A tryptophan on one of its helices is the most distinctive residue of the binding site on this target, a C2H2-type domain-containing protein from Bacteroidota. The binder is a 75-residue minibinder. All structures here are computed, and every verdict on binding comes from a prediction, not a measurement.

Target sequence: MCRYAMMVYKGHYACFNCQKTFKRKVLRDVDKHAQFSVEAKCPECGELMANMGLDFESPAKNDHKQWAHIKNLYKVGITFHSCGCSGPGYIPQDREAIIKYFEKIRSQYMHSLVFWRYRVEPETKREREIEYQKNGPKLWAISQNAFKQTVTNQEGINYWIDKIKEVEERLNIIRNSK

Starting design: RYSDEDIEQLAEMLQQAILSGHSPDSFVDYYFRYFRRRGSGLPGLSRSEAKDLFQYFRRQPDFDYKDELRRLLNS

In silico complex, binder last:
Amino acid sequence: MCRYAMMVYKGHYACFNCQKTFKRKVLRDVDKHAQFSVEAKCPECGELMANMGLDFESPAKNDHKQWAHIKNLYKVGITFHSCGCSGPGYIPQDREAIIKYFEKIRSQYMHSLVFWRYRVEPETKREREIEYQKNGPKLWAISQNAFKQTVTNQEGINYWIDKIKEVEERLNIIRNSK
Amino acid sequence: RYSDEDIEQLAEMLQQAILSGHSPDSFVDYYFRYFRRRGSGLPGLSRSEAKDLFQYFRRQPDFDYKDELRRLLNS
Repeated sequence: MCRYAMMVYKGHYACFNCQKTFKRKVLRDVDKHAQFSVEAKCPECGELMANMGLDFESPAKNDHKQWAHIKNLYKVGITFHSCGCSGPGYIPQDREAIIKYFEKIRSQYMHSLVFWRYRVEPETKREREIEYQKNGPKLWAISQNAFKQTVTNQEGINYWIDKIKEVEERLNIIRNSK
Repeated sequence: RYSDEDIEQLAEMLQQAILSGHSPDSFVDYYFRYFRRRGSGLPGLSRSEAKDLFQYFRRQPDFDYKDELRRLLNS
């Protein structure tokens, strides 16, 4: 996430009960314990609102189909947050598109897991150099510290298992939604 | 023009960066480090062009990055 966007953006908060949107300034120091935003209750009904993000555009109040869809997007963690430099990522158009999207992602995560399960860890400096030339992007991808080149197979396996668990939870949520 | 090998490597970098959730700047830094290390003689993307390419693919759910890269870079 862009640091600049965190400092200066306004959150678009949606009340799914009232099917209305309210813009709230997100102050970085409103509560020094808050991560991105302060929880906000709907001024009309009192229900907790969802922070949909800077790029969120509210549907018409009576467009119940679109409001149901954006509720599904929120439930599975697809939001309209932007750092001001890149816009949001892919936004599925309907419930079936959400399911297909996460199914494709799960398949790619499983493919990545197979690589780590069959990788032979290099033992010498020369072997690590040869592998980095061949598999550099895969090694780099799971690194929390940029350009880490000494990665165990267990680190790679754990990383992709965790990603698979995340997407399976999102699939479970959307498949059980309306 | 980019060779088939360059296209394959760039597709792999994009796929790995997007699947793992790396930032655009992290991808661009890796892009320049990787191609400089290989000593490629082909003109690479500028920093701005590499960032734009990353953002374009991030909005694409399609996983066939090689064909799209050929269309974008070699057409």

Residues numbered above 75, including that tryptophan, W140, belong to the target; all others named here are the binder's. Each candidate is compared with the working design, the best so far.

## Candidate 1: L19H+F27Y+R33M

L19, on binder helix 1, rests against target Q108, Y109 and W160. On helix 2, F27 grazes W140 and R33 lies against F147. Predicted affinity falls sharply, and no reliable complex emerges. A polar histidine may suit the aromatic surroundings of position 19 poorly, but the substitutions cannot be separated.

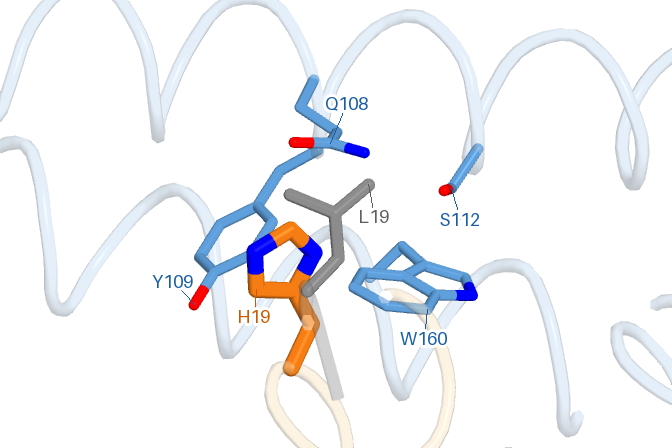
L19H beside target Q108, Y109, S112 and W160, with the old side chain gray, the new one orange and target residues blue. Here and below, any dashes link polar atoms that lie close in one sampled model; the discussion ignores those that don't recur across predictions.

## Candidate 2: E12T+M13R+R59Q

E12 and M13 of helix 1 touch target P137, and E12 forms a salt bridge with K138. R59, on helix 3, meets G89. The candidate comes out far behind in the prediction, with no dependable placement. Removing an acid and adding an arginine near K138 may be electrostatically unfavorable.

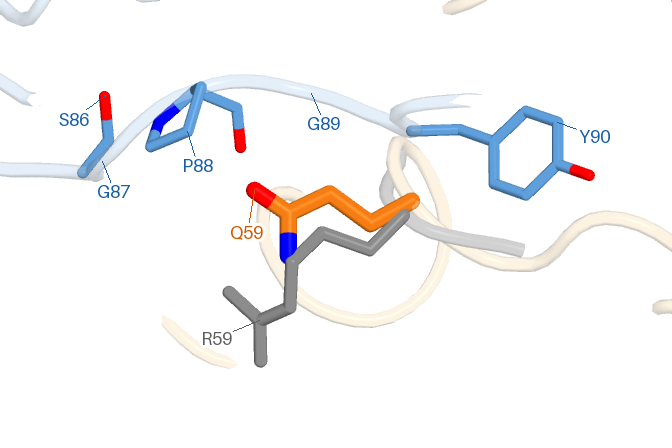
R59Q, overlaid on the earlier complex, near target S86, G87, P88, G89 and Y90.

## Candidate 3: F63R

The loop residue F63 lies against target K104, I105 and Q108. Predicted affinity holds about level, and the starting design is retained. R63 finds no lasting partner, while Y34 gains contact with P137 and P61 with Y101. Either the ring contributes little or these gains offset its loss.

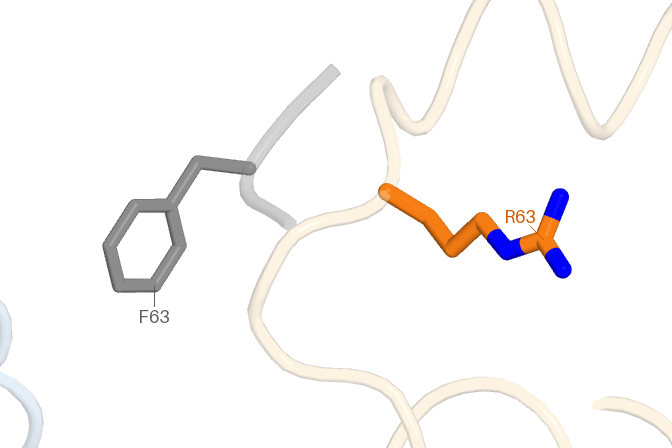
F63R, with the old binder overlaid on the new complex and no target residue near enough to draw.

## Candidate 4: L19F+Y30F+Y34L

L19 changes along with two helix 2 tyrosines: Y30, which hydrogen-bonds to the target's G136 backbone and covers P137 and W140, and Y34, which brushes Q133. The prediction puts this candidate far behind and cannot place it with confidence. Crowding at position 19 is one possible cause.

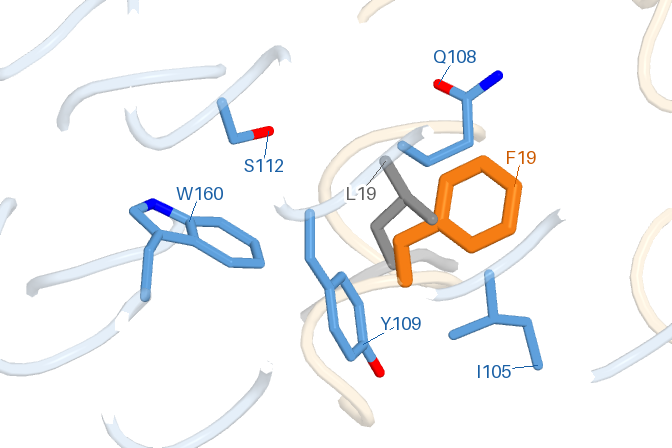
L19F among target I105, Q108, Y109, S112 and W160.

## Candidate 5: Q15S+L19V+F63Y

Q15, on helix 1, only skims target Q108, which L19 and F63 also contact. Predicted affinity falls. S15 still skims Q108, and V19 keeps leucine's partners while adding a backbone hydrogen bond to Y109. However, Y63 merely brushes K104, and S20 loses its backbone bond to Y159. The smaller valine may shift helix 1.

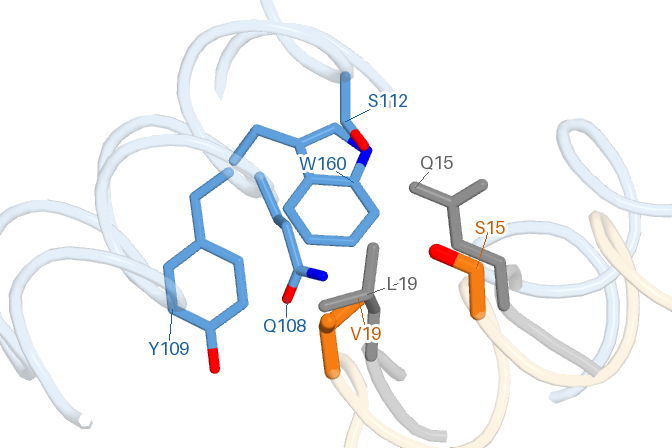
L19V and Q15S beside target Q108, Y109, S112 and W160.

## Candidate 6: M13I+Y30Q+F63Y

M13 and Y30 share target P137, Y30 also reaches G136 and W140, and F63 lies by I105. A steep fall in predicted affinity follows, and the model settles on no trustworthy arrangement. Losing the ring over P137 and W140 is a plausible contributor.

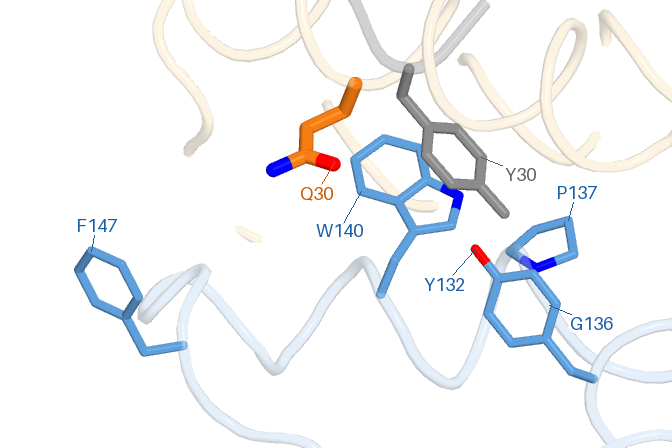
Y30Q near target Y132, G136, P137, W140 and F147.

## Candidate 7: L19N

Only the leucine against target Q108, Y109 and W160 changes. The candidate comes out far behind in the prediction, without a credible complex. Asparagine is close to leucine in size, but its amide is costly to bury, which suggests that this spot needs a nonpolar side chain.

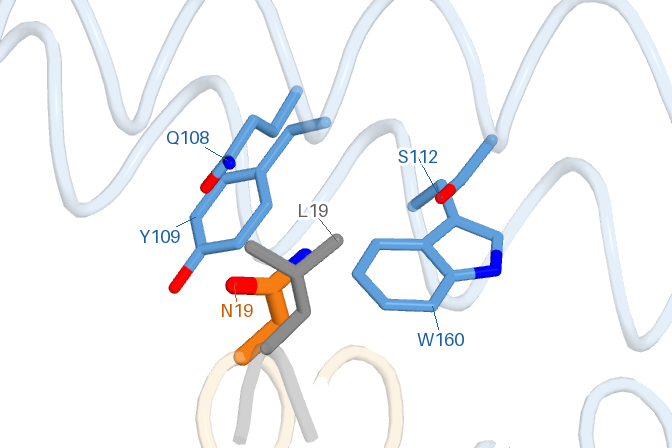
L19N facing target Q108, Y109, S112 and W160.

## Candidate 8: L19F+Q55M+P61E

Besides L19, this candidate replaces Q55 of helix 3, which touches target S86, and the loop residue P61, which touches Y90. Predicted affinity drops steeply. F19 retains Q108 and bonds to Y109 through its backbone, but no longer nestles against Y109 or W160. M55 moves to C83, and E61 hydrogen-bonds to Y90. The phenyl ring may fit poorly, though the other substitutions could also be responsible.

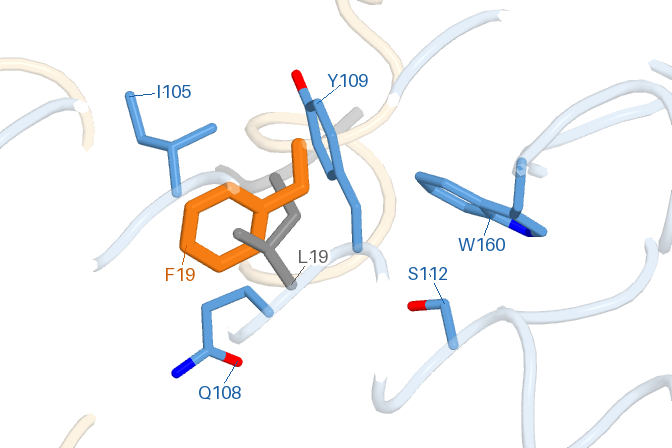
L19F with target I105, Q108, Y109, S112 and W160.

## Candidate 9: D29E+Y30Q+R59Q

D29, on helix 2, has no stable partner; Y30 spans target G136, P137 and W140, and R59 meets G89. In the prediction, the candidate trails by a wide margin. E29 remains unengaged and Q59 keeps G89, but Q30 holds only W140. The lost coverage of P137 again points tentatively to the ring.

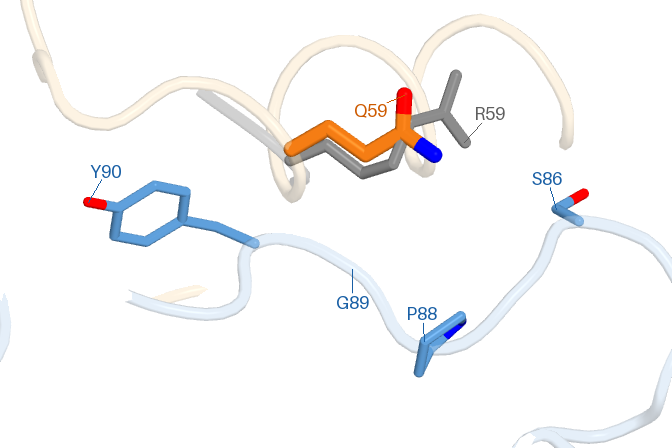
R59Q beside target S86, P88, G89 and Y90.

## Candidate 10: Q55H

Q55 rests on S86, in a glycine-rich target loop. Predicted affinity rises sharply, and this becomes the working design. H55 keeps the contact and adds a hydrogen bond to S86. Elsewhere, R58 pairs backbone to backbone with Y90, Q15 bonds to Q108, and F63 reaches Y101. The more rigid imidazole probably fixes a polar group against the serine and helps seat the binder.

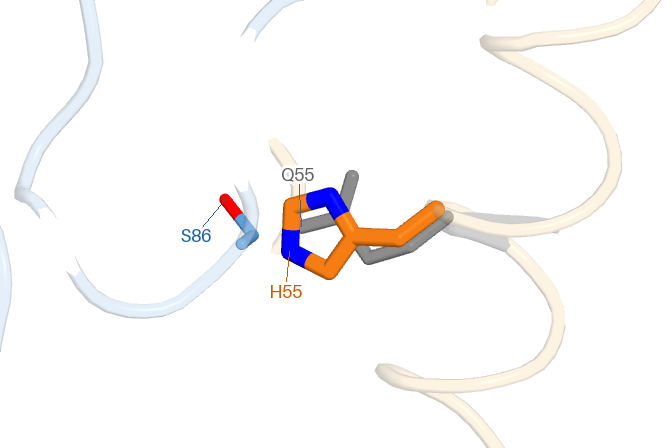
Q55H next to target S86.

## Candidate 11: M13F+S20N+F63H

M13 touches target P137, S20 of helix 1 hydrogen-bonds to A141 and Y159, and F63 now spans Y101, K104, I105 and Q108. The candidate comes out far behind in the prediction. F13 keeps P137 and N20 bonds to Y159, but H63 hardly reaches K104. H22 also loses its bonds to the W140 and A141 backbone, and Q15 its bond to Q108, suggesting a wider disturbance.

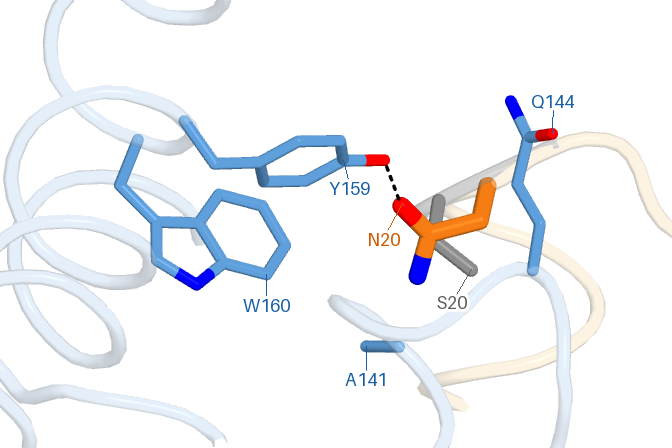
S20N among target A141, Q144, Y159 and W160.

## Candidate 12: Q9L+S20N+H22F

Q9, on helix 1, grazes target K134 and P137, while S20 bonds to A141 and Y159. The loop residue H22 lies on W140 and A141 and hydrogen-bonds to the backbone there and at S143. Predicted affinity rises, and all three substitutions join Q55H in the working design.

L9 settles on P137, N20 bonds to Y159, and F22 covers W140, A141 and Q144. M13 and F27 also close on W140, and L19 reaches I105. Better nonpolar burial may outweigh the lost hydrogen bonds, although no single substitution can be credited.

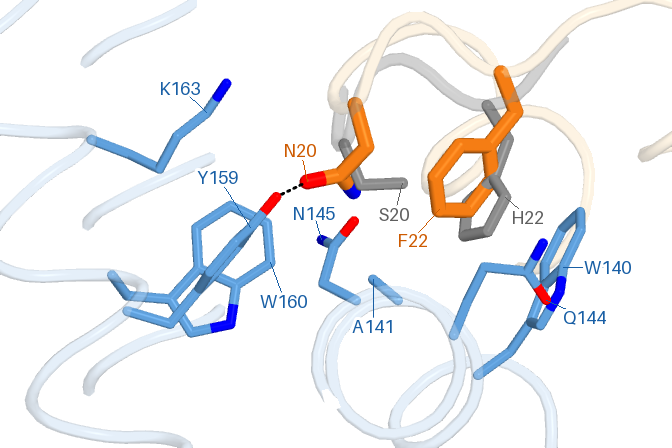
H22F and S20N near target W140, A141, Q144, N145, Y159, W160 and K163.

## Candidate 13: F22K+Y30F+N74Y

F22 and Y30 both lie against target W140, and Y30 bonds to G136; N74, on helix 4, has no regular partner. Predicted affinity is essentially unchanged, so the working design stays. K22 touches W140 and A141 and restores histidine's backbone bonds. F30 covers G136, P137, W140 and F147, while Y74 stays unengaged. The hydroxyl at position 30 thus appears dispensable in this combination.

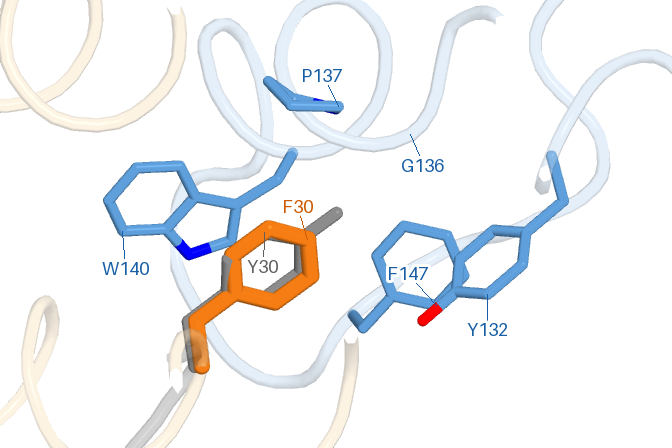
Y30F amid target Y132, G136, P137, W140 and F147.

## Candidate 14: N20M+Y30F+R37L

N20 hydrogen-bonds to target Y159 and Y30 to G136, while R37 of helix 2 touches Y132 and forms a salt bridge with E129. Predicted affinity falls a long way. M20 lies against A141 and Y159, F30 keeps P137 and W140, and L37 meets F147, but those polar links are gone. Since Y30F was tolerated in candidate 13, the losses at 20 and 37 are the likelier causes.

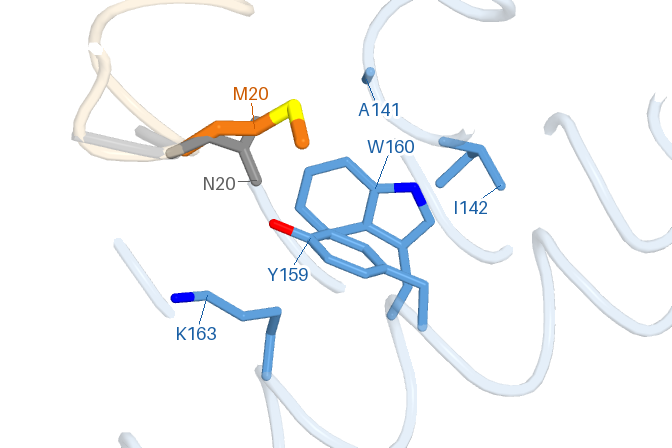
N20M beside target A141, I142, Y159, W160 and K163.

## Candidate 15: L19F+F22S+S23N

L19 contacts target I105, Q108 and Y109, F22 covers W140, A141 and Q144, and the loop residue S23 has no steady partner. The prediction leaves this candidate far behind. F19 loses I105, S22 scarcely reaches W140 and Q144, and N23 adds no contact. F27 also leaves W140. Exposing the tryptophan and crowding position 19 may both contribute.

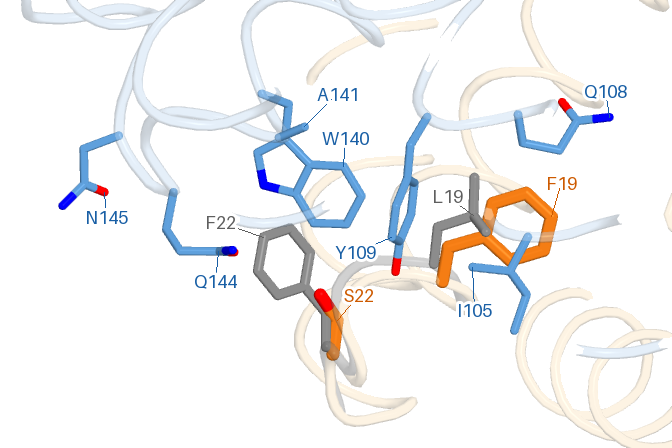
L19F and F22S with target I105, Q108, Y109, W140, A141, Q144 and N145.

## Candidate 16: L9I

L9 sits against target P137. Predicted affinity barely moves, and leucine is kept. I9 only brushes Q133, K134 and P137, and M13 and F27 slip off W140, while Q16 gains P137 and F22 gains N145. This edge of the interface seems to tolerate either shape.

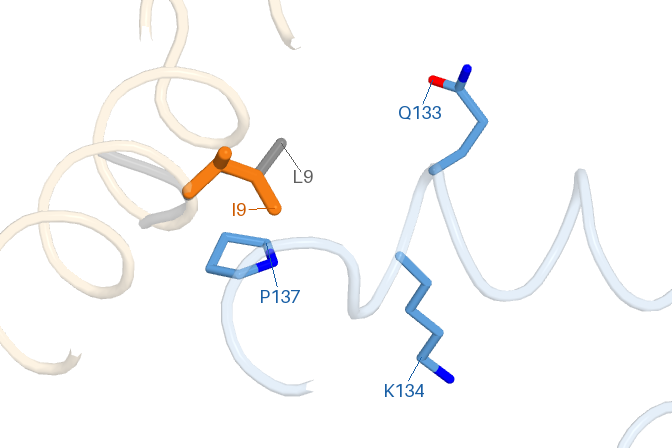
L9I near target Q133, K134 and P137.

## What the target favors

The best design overall is candidate 12, carrying Q9L+S20N+H22F+Q55H. Its interface is modelled with confidence, and its predicted affinity is far above that of the starting design.

Final sequence: RYSDEDIELLAEMLQQAILNGFSPDSFVDYYFRYFRRRGSGLPGLSRSEAKDLFHYFRRQPDFDYKDELRRLLNS

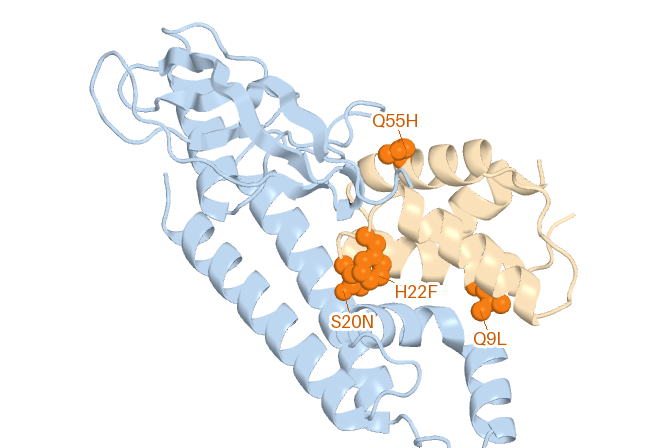
The final complex, with the target pale blue, the binder pale orange and side chains that differ from the start as orange spheres.

The predictions favor nonpolar cover for target P137 and W140, supplied by binder L9, M13, A17, F22, F27 and Y30. Position 30 appears to need an aromatic ring, and position 22 enough reach to cover W140, with phenylalanine or lysine. Leucine suits position 19, against target I105, Q108 and Y109: asparagine alone is heavily penalized, and every combination with histidine, valine or phenylalanine there comes out behind.

Around this core, the predictions favor well-placed polar groups. The clearest gain is histidine at 55, bonded to target S86, with R58 holding the same loop. Less firmly, they support a small hydrogen-bonding residue at 20 for Y159, an acid at 12 for K138, and a base at 37 for E129. Position 63 tolerates arginine in the starting design, and position 9 accepts isoleucine. The changes to avoid are a polar or bulky residue at 19, glutamine at 30, serine at 22, and nonpolar replacements at 20 and 37, though only L19N was tested alone.